# Fitting a minibinder to an Hsp90 activator homologue

How do you cover greasy side chains without stranding the carboxylates around them? This site mixes aromatic and aliphatic residues with plenty of aspartate and glutamate, spread over helices, strands and loops. Burying the first kind generally pays, while burying the second without a polar partner costs.

The target is the Activator of Hsp90 ATPase homologue 1/2-like C-terminal domain-containing protein from Fodinibius, and the binder has 63 residues. All structures here are models, and every binding effect is predicted from them, not measured.

Target sequence: MTDQTKSNGKEIVIAKTFDTSRQKVWDAWTKPDQIEQWWGPRGFTTRVDEMNFEPGGKWTYVMLDEEENEYPSEGIFKEISEGKRLVTTDEFGNSDNNDNAAPEGLPTGMVTTVDFNGNGDTTSVNISIMHQSVEDREKHEEMGVVDGFNQQLDKLAEYLD

Starting binder: MSLREMIVEFAREIIEADSPEERRRIRRRYREILGERRATIIIAFAARFANPYSNLAKKLKKQ

The starting binder has no reliable docking geometry. It is the initial working design, and each candidate mutates the working design of the moment and is compared with it.

## 1. p.Arg48Ala

The p.Arg48Ala variant's predicted affinity sinks below that of the working design. The mutation trims a long cationic side chain on binder helix 3 to a methyl group. Neither version docks convincingly, so contacts cannot explain the drop. Arg48 stays.

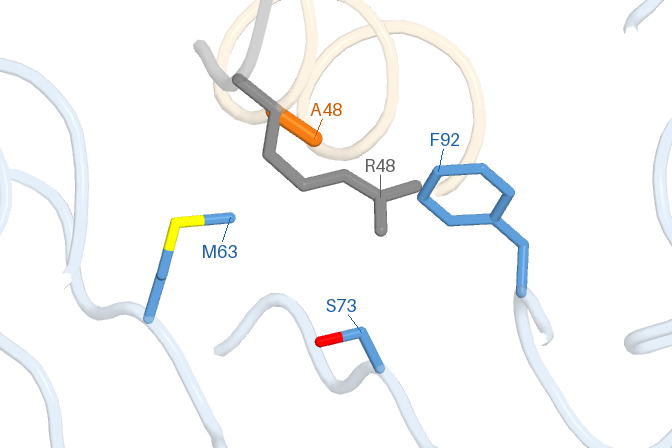
The p.Arg48Ala site near target Met63, Ser73 and Phe92, with the old side chain gray, the new one orange and target residues blue. These views use one predicted model apiece and draw its polar contacts as dashes; only those that persist from model to model count as bonds in the text.

## 2. p.Asn51Ser

With p.Asn51Ser, binding holds about steady, per the model. The shorter polar side chain on helix 3 hydrogen-bonds to target Asp147, where the parent had no dependable pose. That brings no clear advantage, and the mutation is not adopted here.

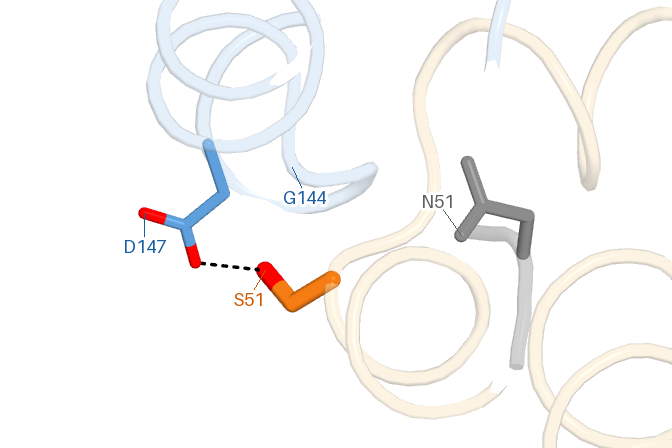
The p.Asn51Ser site with target Gly144 and Asp147, the old binder laid onto the new pose.

## 3. p.Arg4Phe and p.Ala50Met

With p.Arg4Phe and p.Ala50Met together, predicted binding improves. The complex now has a credible pose. Phe4, on helix 1, lies against target Leu106, Lys139, Glu142 and Met143. Met50, on helix 3, rests on target Pro41 and Gly148, and its backbone hydrogen-bonds to Gln152.

Both add nonpolar surface, and even the target's lysine and glutamate offer methylene groups for a ring to cover. The credit cannot be divided, and both enter the working design.

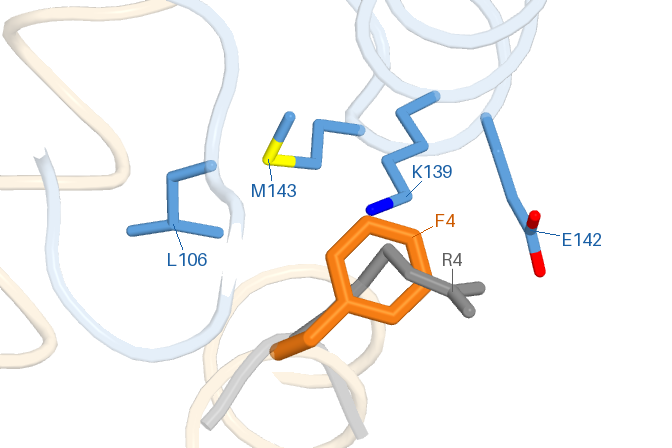
The p.Arg4Phe site with target Leu106, Lys139, Glu142 and Met143.

## 4. p.Phe4Met and p.Arg27Thr

Here's what p.Phe4Met plus p.Arg27Thr does to this binder: it lowers predicted affinity. The pose becomes uncertain too. A flexible chain replaces the ring at position 4, and helix 2 loses an arginine that formed salt bridges with target Asp65, Glu66 and Glu67. Threonine has neither that reach nor that charge. Either loss could be responsible, and both mutations are dropped.

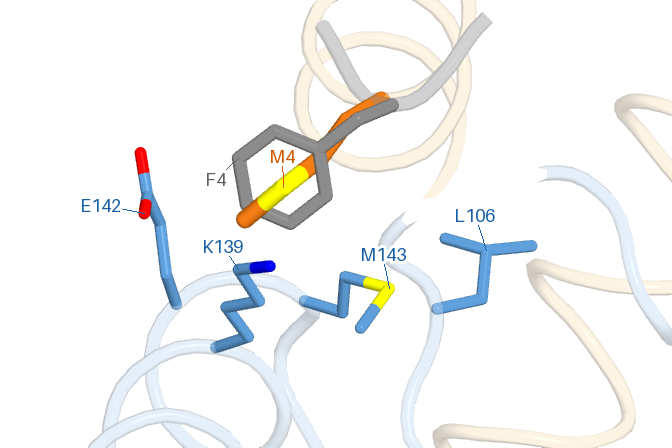
The p.Phe4Met site with target Leu106, Lys139, Glu142 and Met143.

## 5. p.Pro20Val

Against the target, p.Pro20Val is expected to make a worse binder. Pro20 sits at the start of helix 2, touching target Glu66, and with valine no trustworthy pose remains. Proline suits a helix's first turn, so it may help position this helix beside the acidic loop. It is retained.

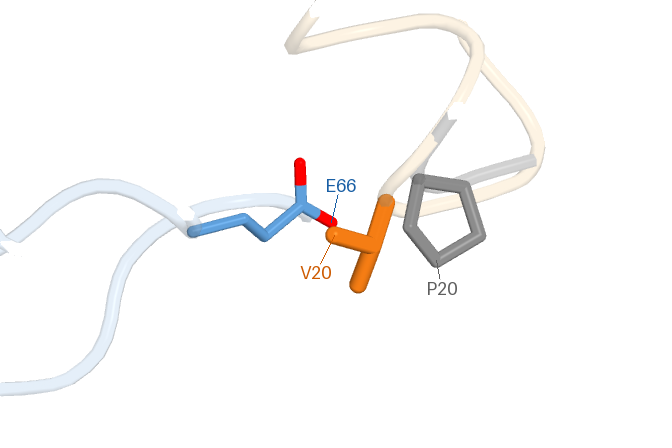
The p.Pro20Val site with target Glu66, the variant laid onto the earlier pose.

## 6. p.Phe4Tyr and p.Tyr53Gln

Affinity for the p.Phe4Tyr, p.Tyr53Gln variant probably falls below the working design's. Docking is again unresolved. Tyr53, in the loop after helix 3, had nestled among target Trp29, Trp39, Trp59, Thr88, Thr112 and Val114, and glutamine seems a poor substitute in such aromatic surroundings. The added hydroxyl at position 4 could also hurt. Neither is kept.

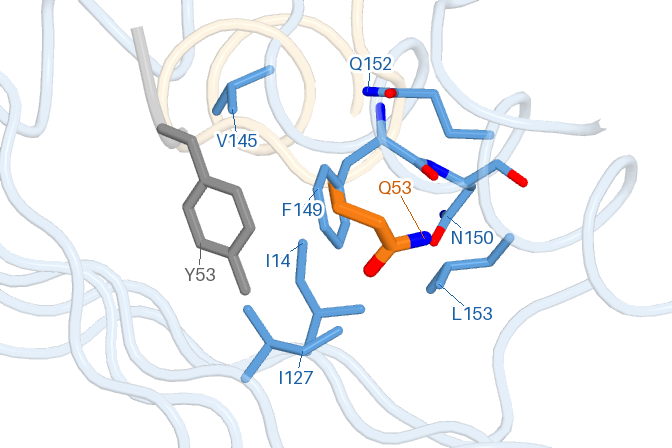
The p.Tyr53Gln site with target residues including Ile127, Val145 and Phe149, the variant laid onto the earlier pose.

## 7. p.Arg27Ala and p.Ile43Ala

Try p.Arg27Ala with p.Ile43Ala, and binding drops sharply, per the model. The variant cannot be placed with confidence. One alanine removes the charge facing target Asp65, Glu66 and Glu67, and the other removes helix 3 bulk that covered target Phe44 and Tyr71. Both candidates lacking Arg27 fare worse, which suggests it matters, but each has a second mutation. The working design stands.

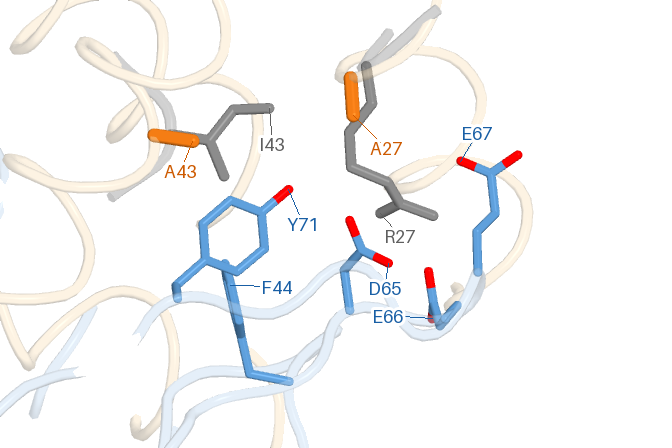
The p.Arg27Ala and p.Ile43Ala sites with target Phe44, Asp65, Glu66, Glu67 and Tyr71, the variant laid onto the earlier pose.

## 8. p.Leu56Pro and p.Lys61Arg

As for p.Leu56Pro with p.Lys61Arg, predicted binding improves greatly. Lys61, on helix 4, had no consistent partner, whereas Arg61 forms a salt bridge with target Glu74 and a hydrogen bond to Asn100. Loop residue 56 only grazes target Pro72 and Glu74, adding Ser73 as proline, and binder Asn55 now meets target Asp90.

Guanidinium offers more hydrogen-bonding directions than lysine's amine, and proline may stiffen the loop. Either could contribute, and both carry forward.

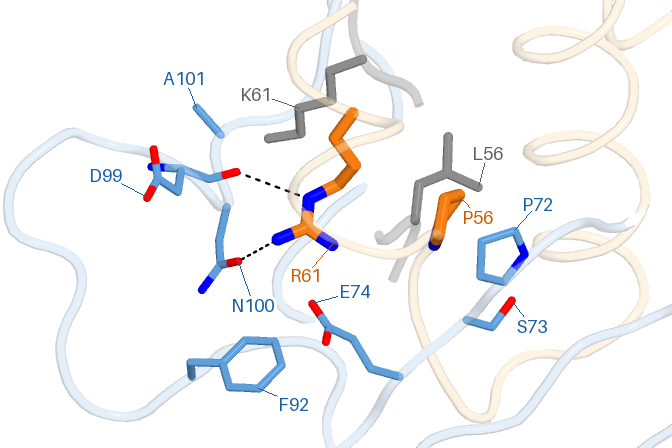
The p.Leu56Pro and p.Lys61Arg sites with target residues including Pro72, Ser73, Glu74 and Asn100.

## 9. p.Asn51Ser and p.Asn55Ile

Combining p.Asn51Ser and p.Asn55Ile raises predicted affinity. Ser51 keeps the asparagine's hydrogen bond to target Gln152 but gives up packing on Trp39. In the loop, Ile55 loses a hydrogen bond to the backbone of target Asp90, preserves the main-chain bond with Glu74, and packs against both residues.

Extra packing may outweigh the lost bond. Ser51 alone was neutral earlier, but in a different background, so Ile55 cannot claim sole credit. Both join the working design.

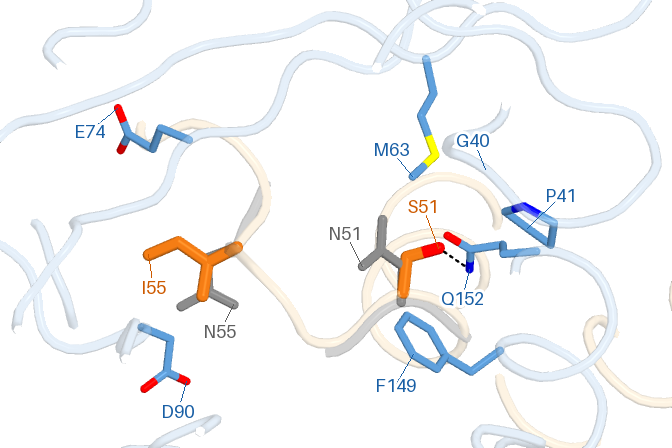
The p.Asn51Ser and p.Asn55Ile sites with target residues including Glu74, Asp90 and Gln152.

## 10. p.Val8Thr and p.Arg24Pro

Together, p.Val8Thr and p.Arg24Pro make for a much worse binder in the model. Val8, on helix 1, covered target Glu142 and Met143, while the more polar Thr8 holds no steady contact. Position 24 trades target Glu67 for Glu66, and proline there may distort helix 2.

The whole pose shifts. Binder Phe4, Ile15 and Pro20 lose target Glu142, Asp147 and Glu66, respectively. New salt bridges from binder Arg28 and Arg31 to target Glu67 evidently do not compensate, and the pair is discarded.

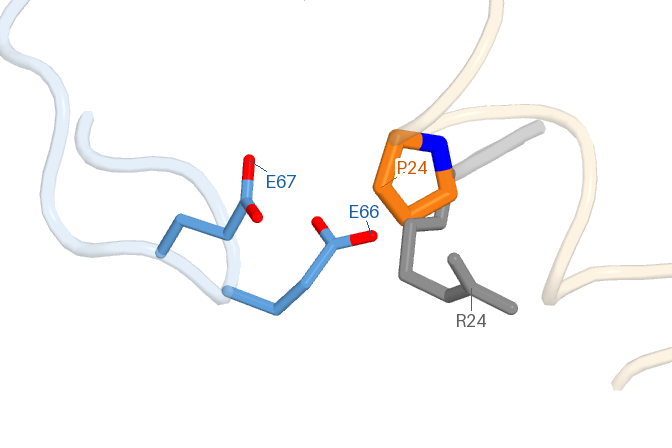
The p.Arg24Pro site with target Glu66 and Glu67.

## 11. p.Phe49Tyr

The p.Phe49Tyr variant's affinity probably rises above the working design's. This helix 3 ring keeps its packing against target Leu106, Pro107, Met110, His140 and Met143, along with its backbone hydrogen bond to His140. Tyrosine adds a hydrogen bond to the backbone of target Pro107.

Elsewhere, binder Ile15 gains a backbone bond to target Gln151, and Ile55 loses packing on Glu74. The likeliest reason for the gain is that the hydroxyl finds a partner while the ring stays seated. Tyr49 is adopted.

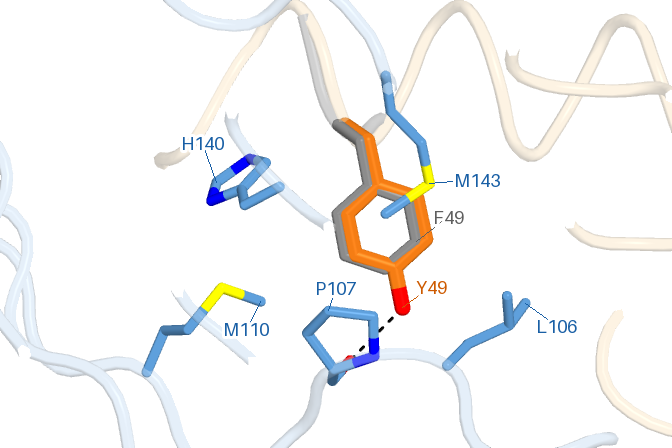
The p.Phe49Tyr site with target Leu106, Pro107, Met110, His140 and Met143.

## 12. p.Met50Ile

With p.Met50Ile, binding drops steeply, per the model. Both residues touch target Pro41 and share a main-chain hydrogen bond with Phe149, but isoleucine contacts Gly144 in place of Gly148. Binder Ser51 loses its contact with target Trp39, while Phe45 gains Ala102.

Those changes look small for such a penalty. Perhaps slender methionine fits against a glycine-bearing helix where a beta-branched side chain cannot. Met50 stays.

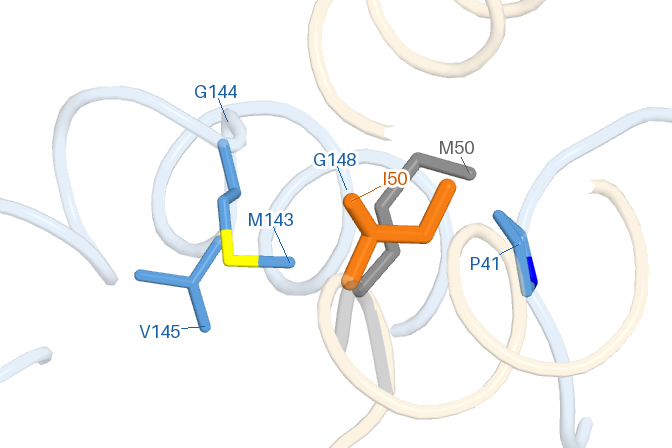
The p.Met50Ile site with target Pro41, Met143, Gly144, Val145 and Gly148.

## 13. p.Leu3Met and p.Ile15Thr

Under p.Leu3Met and p.Ile15Thr, predicted binding suffers. On helix 1, position 3 exchanges a glancing contact with target Leu106 for packing on Pro103. Thr15 retains target Asp147 but loses Gly144 and the backbone bond to Gln151.

Among other rearrangements, binder Arg61 loses its salt bridge with target Glu74. The smaller, more polar residue at 15 is a plausible culprit, though it is not tested alone. Neither mutation is retained.

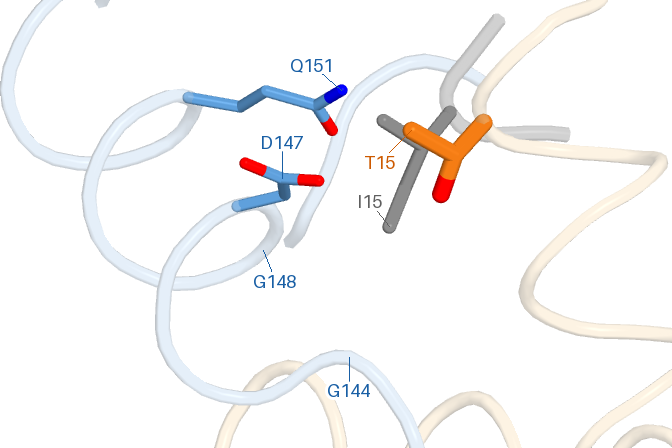
The p.Ile15Thr site with target Gly144, Asp147, Gly148 and Gln151.

## 14. p.Phe4Glu and p.Arg48Trp

Introducing p.Phe4Glu and p.Arg48Trp lowers computed affinity substantially. Glu4 forms a salt bridge with target Lys139 and touches Gly105 and Leu106, but abandons Glu142 and Met143. Trp48 packs on target Asp90 and Met110, replacing the arginine's salt bridge to Asp90. Binder Ile7 also slips off target Met143.

A hydrophobic patch thus receives a charge while a carboxylate loses its counterion, and either mismatch could be costly. Both mutations are left behind.

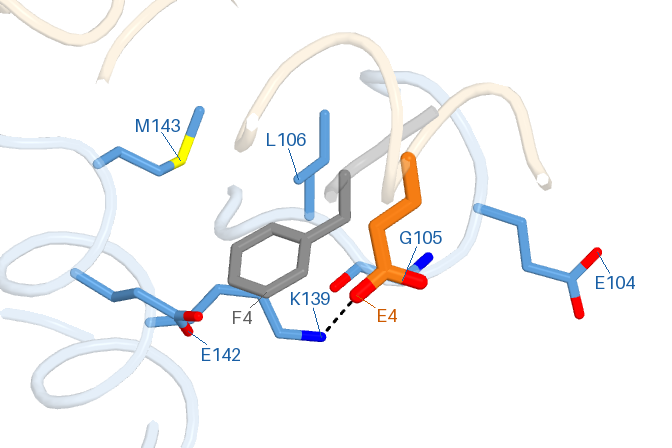
The p.Phe4Glu site with target residues including Leu106, Lys139, Glu142 and Met143.

## 15. p.Val8Ala

Against the target, p.Val8Ala is predicted to leave the binder about unchanged. Alanine still touches target Met143 but no longer Glu142, and binder Ile15 loses its backbone bond to target Gln151. Valine's extra bulk appears dispensable, so candidate 10's decline more likely reflects threonine's polarity or the accompanying proline. The working design keeps Val8.

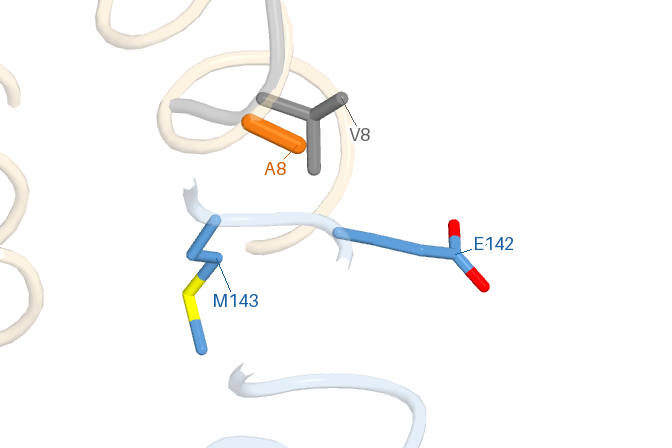
The p.Val8Ala site with target Glu142 and Met143.

## 16. p.Pro52Gly and p.Ala57Arg

With p.Pro52Gly and p.Ala57Arg, affinity probably climbs above the working design's. Loop residue Pro52 packed on target Ile129, Val145 and Phe149, with a backbone bond to Thr112, while glycine merely brushes that area. On helix 4, position 57 leaves target Pro72. Its arginine lies along Asp99, Asn100 and Ala101 and hydrogen-bonds to the Asp99 backbone.

Binder Arg48 also moves from target Asp90 to Ser73 and the Glu74 backbone, and Met50 loses Gly148. Arginine's reach, perhaps helped by a more flexible loop, may repay the lost packing. Both mutations carry forward.

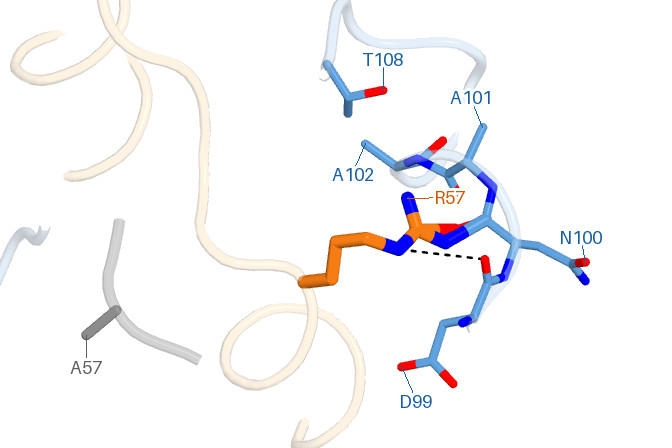
The p.Ala57Arg site with target Asp99, Asn100, Ala101, Ala102 and Thr108, the old binder laid onto the new pose.

## 17. p.Lys59Asp and p.Leu60Met

Given p.Lys59Asp and p.Leu60Met, binding stays roughly level, per the model. On helix 4, Asp59 only skims target Pro72, whose backbone accepted a hydrogen bond from the lysine. Position 60 moves from target Pro103 to Tyr71 and Pro72, and binder Ser51 gains a backbone bond to target Gln152. Gains and losses may cancel, and the working design is unchanged.

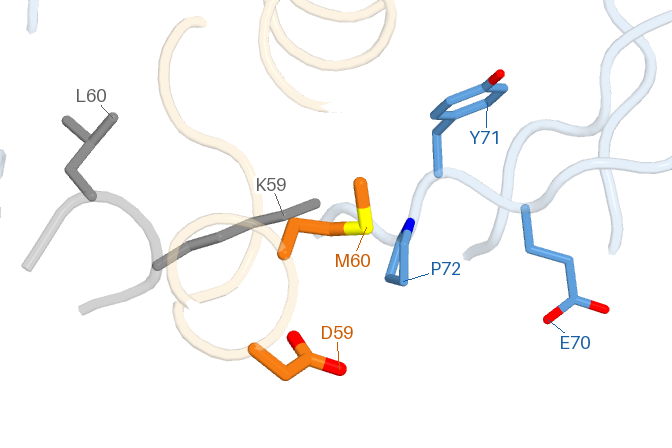
The p.Lys59Asp and p.Leu60Met sites with target Glu70, Tyr71 and Pro72, the old binder laid onto the new pose.

## What this target wants from a binder

The best design is candidate 16, which has a confidently modelled interface and is predicted to bind far better than the start. It carries p.Arg4Phe, p.Phe49Tyr, p.Ala50Met, p.Asn51Ser, p.Pro52Gly, p.Asn55Ile, p.Leu56Pro, p.Ala57Arg and p.Lys61Arg.

Final binder: MSLFEMIVEFAREIIEADSPEERRRIRRRYREILGERRATIIIAFAARYMSGYSIPRKKLRKQ

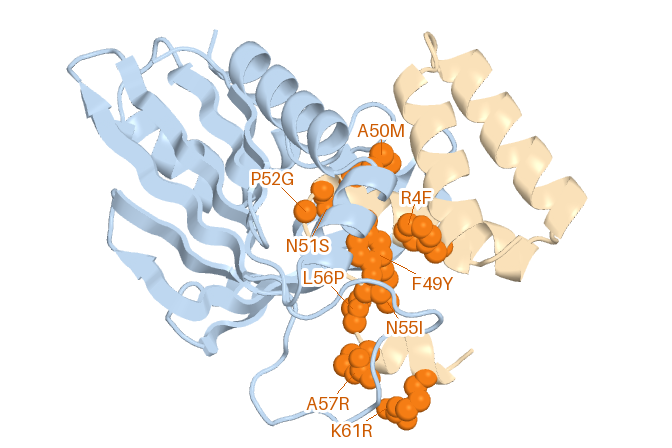
The final complex, with the target pale blue, the binder pale orange and side chains that differ from the start as orange spheres.

The predictions favor aromatic and nonpolar cover for the target's hydrophobic patches. Binder Phe4 and Tyr49 share target Leu106 and Met143, with the tyrosine also bonding to the Pro107 backbone. Binder Met50 rests on target Pro41, Ile43 on Phe44 and Tyr71, and Tyr53 among Trp39, Trp59 and Tyr61.

For the acidic stretches, they favor arginine: binder Arg27 facing target Asp65, Glu66 and Glu67, Arg48 beside Ser73 and Glu74, and Arg57 and Arg61 at Asp99. Position 8 tolerates valine or alanine, and positions 59 and 60 show some latitude together.

The clearest evidence, from single mutations, favors tyrosine over phenylalanine at 49, methionine over isoleucine at 50 and proline over valine at 20. Paired mutations argue more tentatively against replacing the rings at 4 and 53, removing Arg27 or Arg48, shrinking Ile43, putting threonine at 8 or 15, or placing proline at 24. A new salt bridge is no guarantee of better predicted binding when existing packing is lost along the way.